# Side-chain replacements in a nanobody against a MarR family regulator

The starting design is a 122-residue nanobody modelled against a bacterial DNA-binding transcriptional regulator of the MarR family. Its CDR1 and CDR2 loops rest on a helical surface, while CDR3 meets a neighbouring target loop.

Target sequence: MREEQDRAEHRLLGSDLAADPAFLLARARAVTSGAANARLAPLDLKVRSLSVLWLAGQDLEPTQRELSEFLGLDPSQVVALVDELQRRGLVERRPDERDRRSRIIVATAGGRELLEQGLTAVREAGDVSFANLTDRERKTLAELLTKVAFG

Starting nanobody: QVQLQESGGGLVQPGGSLRLSCAASGFTIEFYTMSWVRQAPGEGREWVSAILSLSGVEYYADSVKGRFTIARDNVKNTLYLLMDSLKSDDTAVYYCARAPFYKGELIGRQIWGQGTQVTVSS

Predicted complex (target, then binder):
């Protein structure tokens, strides 16, 4: 880290942009995603693939369409993520008991084991990324972001 | 094998306090949404409280808000319900559950414990 870089960051923190909620959201996402992906790398996972595995392991029995809509990803992106997780033996496609023409995505036993390792990595990344927040403030942040994200 | 085992129920006077425990095995409690649900004699099951995975955001039914606190101990892999200012209406069997939670309801596939009796009487 360079002294001039530190000074530049200090000056720009006084900007109106630095106080804008939309900017703060985008910067916080970039910082937290980077930290999470770094800790997920040894597991050969990224935040996006972990998100699919997490939903598959939550007893919700999601379809690929539901994953695409919820995660805001194109259908082809979801197919690719599920294909890779299936190739690794972490998820399966099964008939949907609610509609047998539809397929649900379900975590395997190995998938649930890796999911727990991935969630531990995410928690550890979050302990660093949110170090300046109390436990209460972290809960409040989640509540506020839920209002913004889901409305 | 995924299991939930409740304990800590008992007889308590109105205005009293009680702490329920739910020991989880076969999974890591921190990573799942967990709930307390109760069933009074002759009644259906009533959702009481939930704590979300990782974030720890807590939800409470209006009937217990301000009196009950849900908590988890990740070291002991145990869910708690701290009950204060107990009333006769709180008399019920209390169940611990692992299930997705949405708008005051347990959804999806659900794992339940055996229940522990709480009796509030003068």
């Amino acid at each position: 880290m360079r002294e001039e870089q530190d000074r530049a960051e200090h000056r720009l923190l006084g900007s109106d942009l630095a106080a804008d909620p939309a900017f703060l959201l985008a910067r916080a996402r970039a910082v937290t995603s980077g930290a999470a992906n770094a800790r997920l790398a040894p597991l050969d996972l990224k935040v996006r693939s972990l998100s699919v595995l997490w939903l598959a392991g939550q007893d919700l029995e999601p379809t690929q369409r539901e994953l695409s809509e919820f995660l805001g990803l194109d259908p082809s992106q979801v197919v690719a993520l599920v294909d890779e997780l299936q190739r690794r033996g972490l998820v399966e496609r099964r008939p949907d008991e609610r509609d047998r023409r539809s397929r649900i995505i379900v975590a395997t036993a190995g998938g649930r084991e890796l999911l727990e390792q991935g969630l531990t990595a995410v928690r550890e990344a979050g302990d660093v990324s949110f170090a300046n927040l109390t436990d209460r403030e972290r809960k409040t942040l989640a509540e506020l972001l839920t209002k913004v994200a889901f409305g | 094998q995924v299991q939930l085992q409740e304990s800590g129920g008992g007889l308590v006077q109105p205005g009293g306090s009680l702490r329920l425990s739910c020991a989880a095995s076969g999974f890591t409690i921190e990573f799942y949404t967990m709930s307390w649900v109760r069933q009074a004699p002759g009644e259906g099951r009533e959702w009481v409280s939930a704590i979300l995975s990782l974030s720890g955001v807590e939800y409470y039914a209006d009937s217990v808000k301000g009196r009950f606190t849900i908590a988890r101990d990740n070291v002991k892999n145990t869910l708690y319900l701290l009950m204060d200012s107990l009333k006769s209406d709180d008399t019920a069997v209390y169940y611990c559950a692992r299930a997705p939670f949405y708008k005051g309801e347990l959804i999806g596939r659900q794992i339940w414990g055996q229940g522990t009796q709480v009796t509030v009487s003068s």

Numbering is sequential along each chain and follows no antibody scheme. In CDR1, Phe31 lies against the target's Glu116, Leu119 and Thr120, Thr28 hydrogen-bonds to that same glutamate, and Glu30 forms a salt bridge with target Arg123. In CDR2, Leu54 touches target Trp54 and Leu119, and Glu58 pairs with target Lys139. In CDR3, Arg98 and Arg109 pair with target Asp59 and Glu61 respectively, while Pro100 and Ile107 lean on target Leu60.

Each mutant is built from and compared with the template, meaning the best design so far. All structures and binding effects here are computed estimates that still need experimental confirmation.

## Serine 53 to phenylalanine, glutamate 58 to glutamine

Scored against the target, this mutant shows a predicted loss in affinity. Phe53 rests against target Trp54, which serine only grazes, but neutral Gln58 gives up the salt bridge to target Lys139. The binder's Glu30 also loses its packing against target Arg123. The added aromatic contact may not cover those costs, and the template stays.

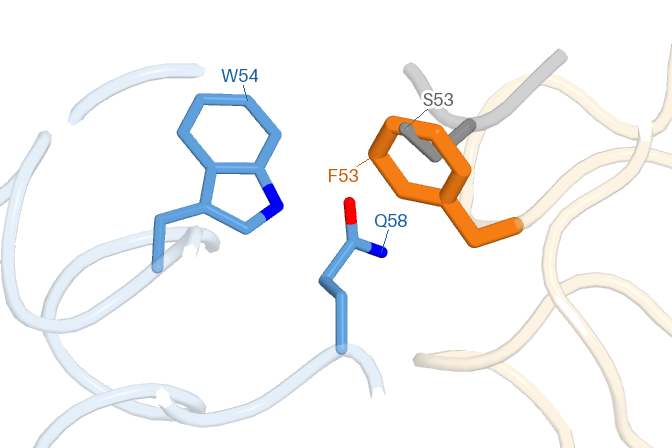
Serine 53 to phenylalanine, with the old side chain gray, the new one orange, and target Trp54 and Gln58 blue. Here and below, any dashes link polar atoms that lie close in one sampled model; the discussion ignores those that don't recur across predictions.

## Phenylalanine 31 to lysine, tyrosine 32 to aspartate

In the computational screen, this pair is predicted to weaken binding sharply. No reliable bound arrangement emerges, so there are no new contacts to read. Two aromatic rings become charged groups, which plausibly suits the nonpolar surface around target Leu119 poorly.

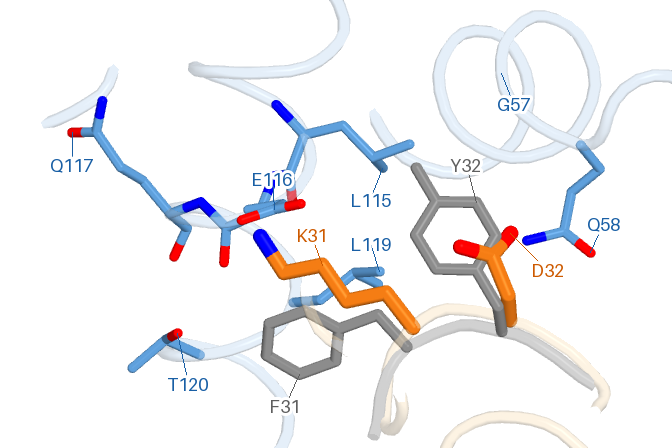
Phenylalanine 31 to lysine and tyrosine 32 to aspartate, laid onto the template's pose near target Gln58, Glu116 and Leu119.

## Tyrosine 32 to leucine, serine 53 to threonine

This mutant is flagged for a large predicted affinity loss. In the template, Tyr32 only brushes target Gly57, Gln58, Arg112 and Glu116, and Ser53 only brushes target Trp54. Such light contacts do not explain why the mutant cannot be placed with confidence.

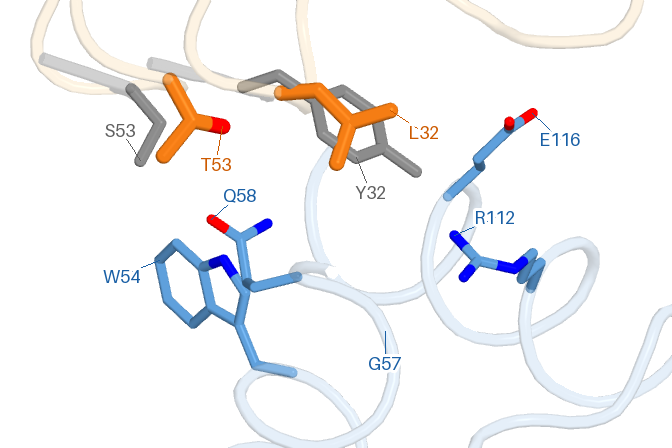
Tyrosine 32 to leucine and serine 53 to threonine, with target Trp54, Gln58, Arg112 and Glu116.

## Phenylalanine 31 to tryptophan, glutamate 58 to arginine

In this model, these replacements appear to leave the nanobody worse at binding. Trp31 keeps the phenylalanine's contacts and also reaches target Arg123. Arg58, however, reverses the charge that pairs with target Lys139 and finds no lasting partner. The broken salt bridge is the likelier cause, though it is not isolated.

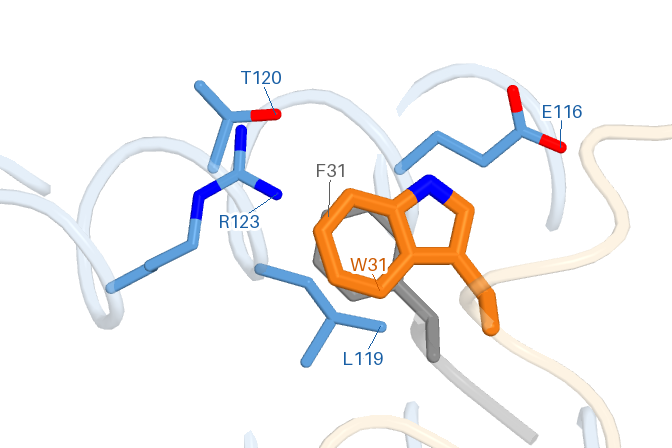
Phenylalanine 31 to tryptophan, with target Glu116, Leu119, Thr120 and Arg123.

## Phenylalanine 31 to glutamate, glycine 108 to serine

Scored against the target, the pair gives a large predicted drop in affinity. The mutant has no dependable pose. A carboxylate replacing Phe31 would sit near the target's acidic Glu116 and nonpolar Leu119, probably a poor match for both. Gly108 only skims target Asp59, but replacing it could restrict the CDR3 backbone.

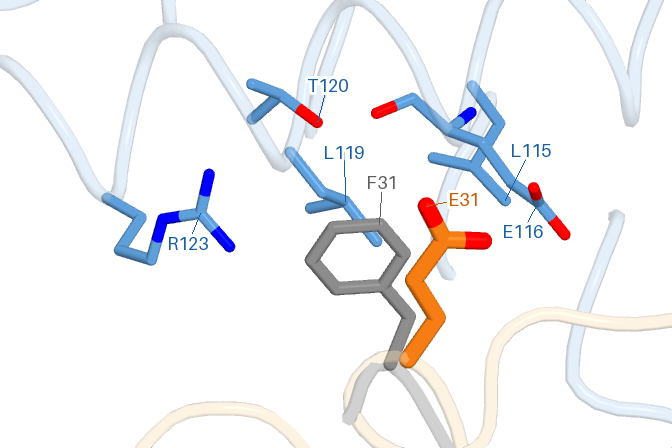
Phenylalanine 31 to glutamate, laid onto the template's pose beside target Glu116, Leu119 and Thr120.

## Tyrosine 32 to alanine, arginine 109 to isoleucine

The screen predicts weaker binding for this mutant. Ile109 still touches target Asp59, but lacks the arginine's backbone hydrogen bond to it and the salt bridge to target Glu61. Ala32 makes no stable contact, and the binder's Ile107 leaves target Leu60. CDR3 seems to loosen its hold on the acidic loop.

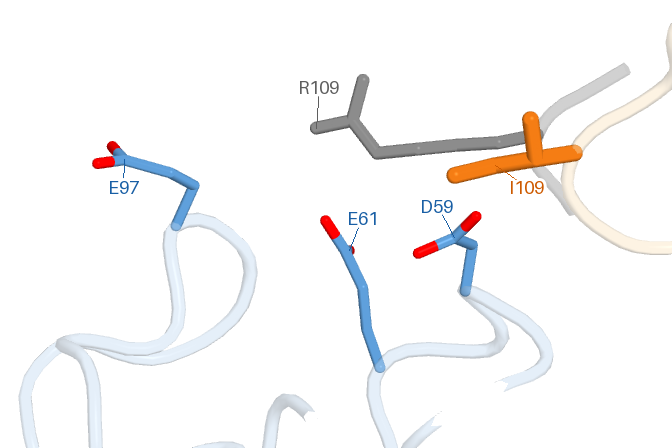
Arginine 109 to isoleucine, with target Asp59, Glu61 and Glu97.

## Threonine 28 to tryptophan, serine 53 to leucine

The prediction flags these replacements for an affinity loss. Trp28 merely grazes target Glu116, where threonine makes hydrogen bonds, and the binder's Phe31 slips off target Thr120. Leu53 gains nonpolar contact with target Trp54, apparently too little to offset the disruption in CDR1.

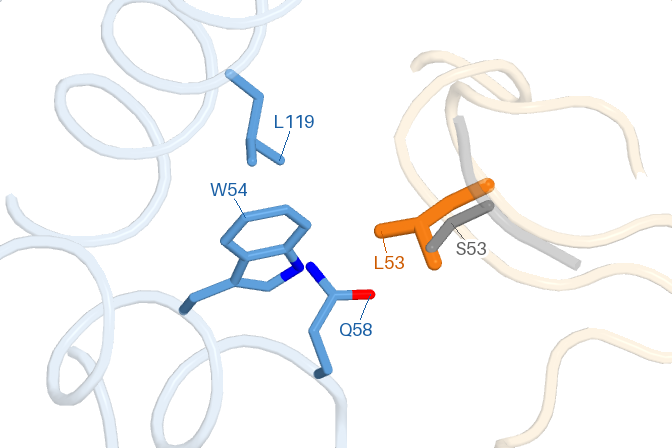
Serine 53 to leucine, with target Trp54, Gln58 and Leu119.

## Glutamate 30 to tyrosine, leucine 54 to asparagine

As modelled, this mutant appears to bind less well. Tyr30 still lies along target Arg123, but a hydrogen bond replaces the salt bridge. Asn54 keeps contact with target Trp54 and loses target Leu119. Either change could contribute, and the starting design remains the template.

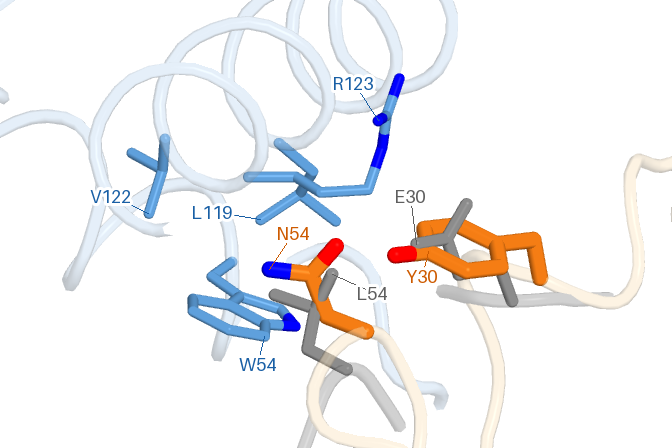
Glutamate 30 to tyrosine and leucine 54 to asparagine, with target Trp54, Leu119 and Arg123.

## Leucine 54 to glycine, tyrosine 102 to arginine

Scored against the target, this mutant shows a predicted gain in affinity and becomes the template. The replaced positions do not explain it directly: Gly54 gives up target Trp54 and Leu119, and position 102 has no lasting contact before or after.

Elsewhere, the binder's Tyr32 gains a hydrogen bond to target Glu116, Phe31 reaches target Arg123, and Pro100 moves from target Leu60 to Gln58. Arg98 loses its salt bridge, and Glu30 its packing. Removing the leucine may let CDR1 settle differently, but Arg102 could also contribute.

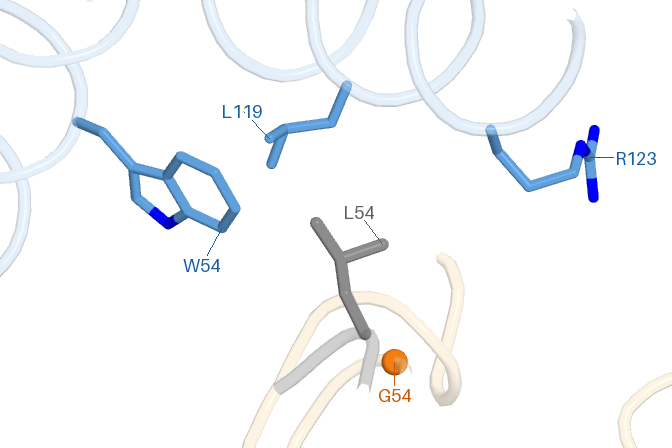
Leucine 54 to glycine, with target Trp54, Leu119 and Arg123.

## Phenylalanine 31 to isoleucine, tyrosine 32 to glutamine

In the screen, this pair is predicted to bind far more weakly than the new template. The pose shifts, taking Ile31 away from target Thr120 and Arg123 toward Arg112 and Leu115. Gln32 bonds to the backbone of target Gly57 in place of Glu116, while the binder's Pro100 and Arg109 both release target Gln58.

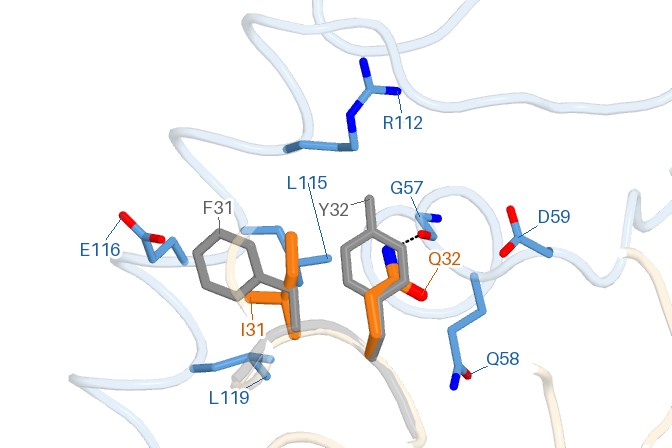
Phenylalanine 31 to isoleucine and tyrosine 32 to glutamine, with the template laid onto the new pose near target Gly57, Arg112 and Glu116.

## Phenylalanine 31 to tyrosine, serine 55 to glycine

The flag here is a large predicted affinity loss. Tyr31 hydrogen-bonds to target Thr120, and Gly55 loses serine's faint contact with target Lys139 and Ala142. The nanobody shifts, breaking the bonds from its Tyr32 to target Glu116 and from its Arg109 to target Gln58. New hydrogen bonds may be a poor bargain when they displace existing ones.

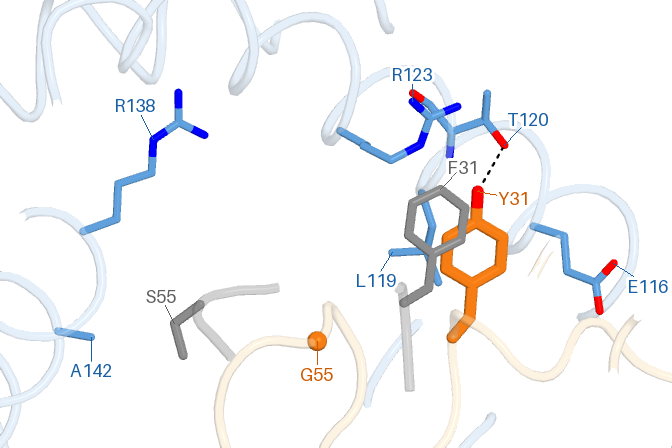
Phenylalanine 31 to tyrosine and serine 55 to glycine, with target Glu116, Thr120 and Ala142.

## Isoleucine 29 to valine, phenylalanine 31 to leucine

In this model, the pair appears to leave the nanobody better at binding, and both replacements join the template. Leu31 keeps the contacts with target Leu119, Thr120 and Arg123, and the binder's Glu30 again nestles against that arginine. The smaller leucine may leave its neighbour more room. Position 29 has no persistent target contact either way, though valine could affect the loop's shape.

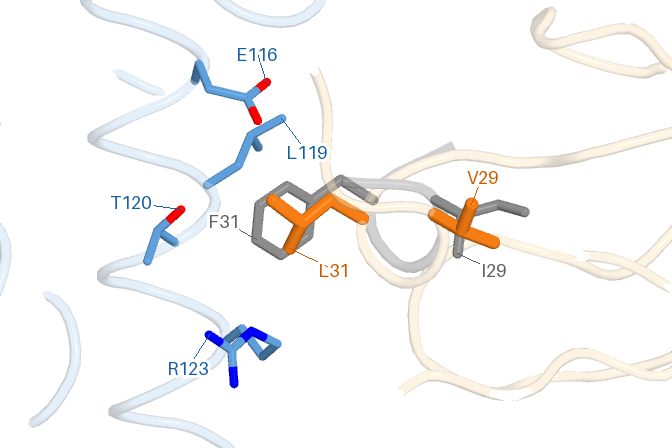
Isoleucine 29 to valine and phenylalanine 31 to leucine, with target Leu119, Thr120 and Arg123.

## Proline 100 to asparagine, arginine 109 to tyrosine

Scored against the target, this mutant loses predicted affinity. In the current template, Arg109 makes a backbone hydrogen bond with target Gln58 and a salt bridge with target Asp59. Tyr109 keeps neither, and Ile107 comes off target Leu60. Asn100 bonds to the target's Gln58 backbone and touches Leu60, seemingly without making up the difference.

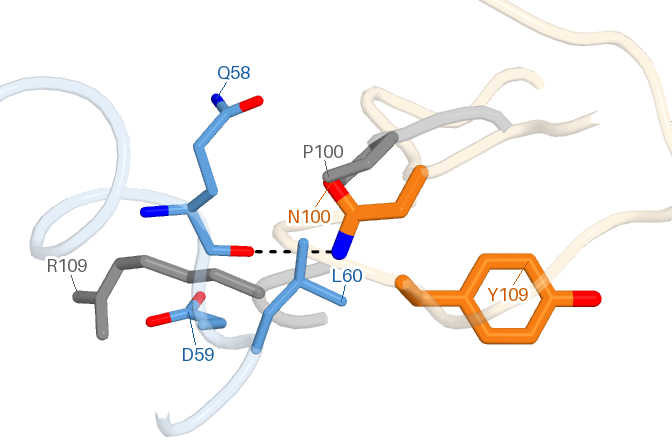
Proline 100 to asparagine and arginine 109 to tyrosine, with the template laid onto the new pose beside target Gln58, Asp59 and Leu60.

## Leucine 52 to lysine, proline 100 to asparagine

The screen predicts that these replacements weaken binding. Asn100 only grazes target Gln58, where proline sits snugly, and neither residue at 52 holds a target contact. Proline's rigid ring may help shape CDR3, although an indirect effect of the lysine is also possible.

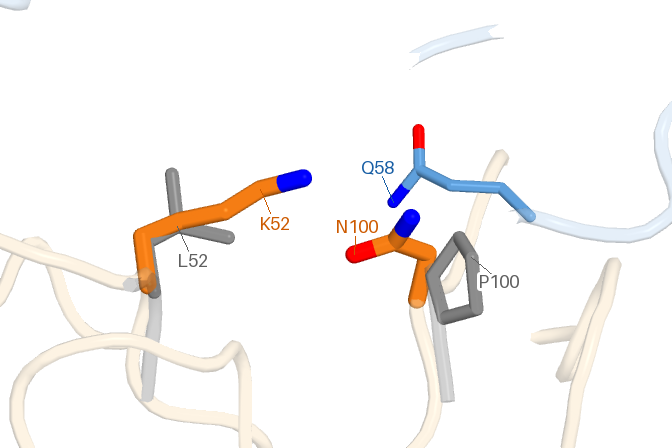
Leucine 52 to lysine and proline 100 to asparagine, with target Gln58.

## Leucine 31 to phenylalanine, leucine 52 to glutamine

This pair is flagged for a computed loss in affinity. Phe31 touches the same target residues as leucine, but Glu30 again loses its packing against target Arg123. Position 52 still has no steady partner. This fits the idea that leucine at 31 accommodates Glu30, though Gln52 clouds the comparison.

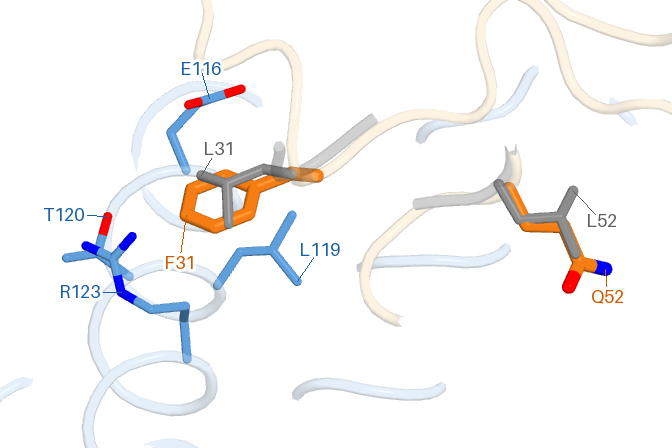
Leucine 31 to phenylalanine and leucine 52 to glutamine, with target Leu119, Thr120 and Arg123.

## Tyrosine 32 to methionine, glycine 56 to leucine

As modelled, this mutant appears far worse at binding. Met32 retains contact with target Leu119 but has no hydroxyl to offer target Glu116, and Leu31 loses target Thr120. Leu56 takes over from the binder's Val57 against target Lys139. A new salt bridge from Arg98 to target Glu116 apparently cannot compensate.

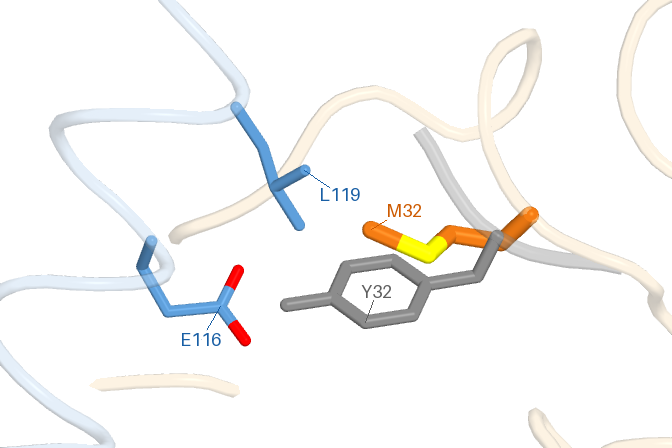
Tyrosine 32 to methionine, with target Glu116 and Leu119.

## Tyrosine 32 to isoleucine, proline 100 to threonine

Scored against the target, these replacements bring a steep predicted fall in affinity. The mutant's placement is too uncertain to interpret. Losing both the hydroxyl that bonds to target Glu116 and the proline ring against target Gln58 plausibly unsettles CDR1 and CDR3 together.

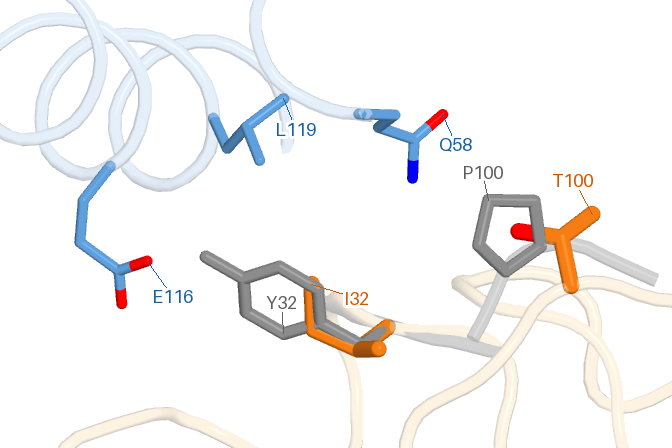
Tyrosine 32 to isoleucine and proline 100 to threonine, laid onto the template's pose near target Gln58, Glu116 and Leu119.

## Glutamate 30 to leucine, glycine 56 to arginine

In the screen, this pair is predicted to weaken binding greatly, so the template stands. No trustworthy complex emerges. Leu30 cannot form the salt bridge with target Arg123, and Arg56 would bring positive charge near target Lys139, so poorer charge matching is a reasonable guess.

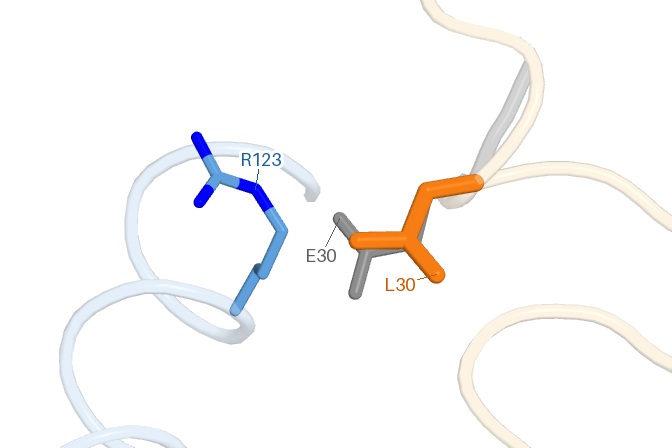
Glutamate 30 to leucine, laid onto the template's pose beside target Arg123.

## The resulting design

The best design carries leucine 54 to glycine, tyrosine 102 to arginine, isoleucine 29 to valine and phenylalanine 31 to leucine. It is predicted to bind far better than the start, and its interface is modelled with confidence.

Final nanobody: QVQLQESGGGLVQPGGSLRLSCAASGFTVELYTMSWVRQAPGEGREWVSAILSGSGVEYYADSVKGRFTIARDNVKNTLYLLMDSLKSDDTAVYYCARAPFRKGELIGRQIWGQGTQVTVSS

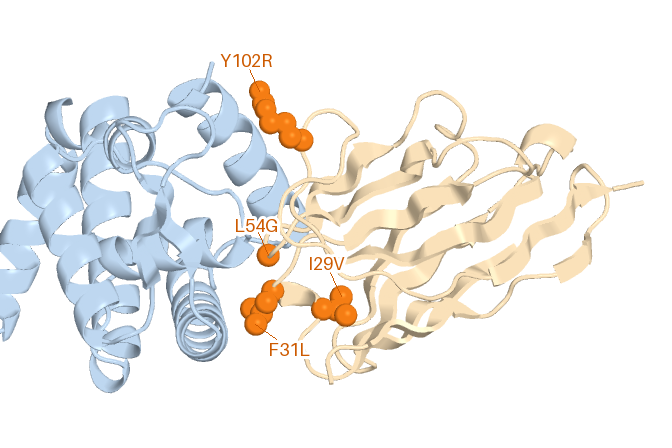
The whole final complex, with the target pale blue, the binder pale orange, and side chains that differ from the start as orange spheres.

## What this target wants from a binder

In CDR1, the predictions favor an acid at 30 for target Arg123, a medium-sized nonpolar leucine at 31 against target Leu119, Thr120 and Arg123, and tyrosine at 32 to bond with target Glu116. Every mutant replacing Tyr32 fares worse, usually by a lot.

In CDR3, they favor proline at 100 against target Gln58, nonpolar Ile107 on target Leu60, and arginine at 109, which engages target Gln58 and Asp59 despite the nearby positive charge of target Arg112. In CDR2, they favor an acid at 58 for target Lys139, with Val57 resting on target Lys139 and Glu143. Position 54 appears to need no side chain.

The predictions argue against charge at 31, giving up the charges at 30, 58 or 109, and adding contacts at the expense of existing hydrogen bonds. Because the replacements all come in pairs, each single-position preference remains an inference.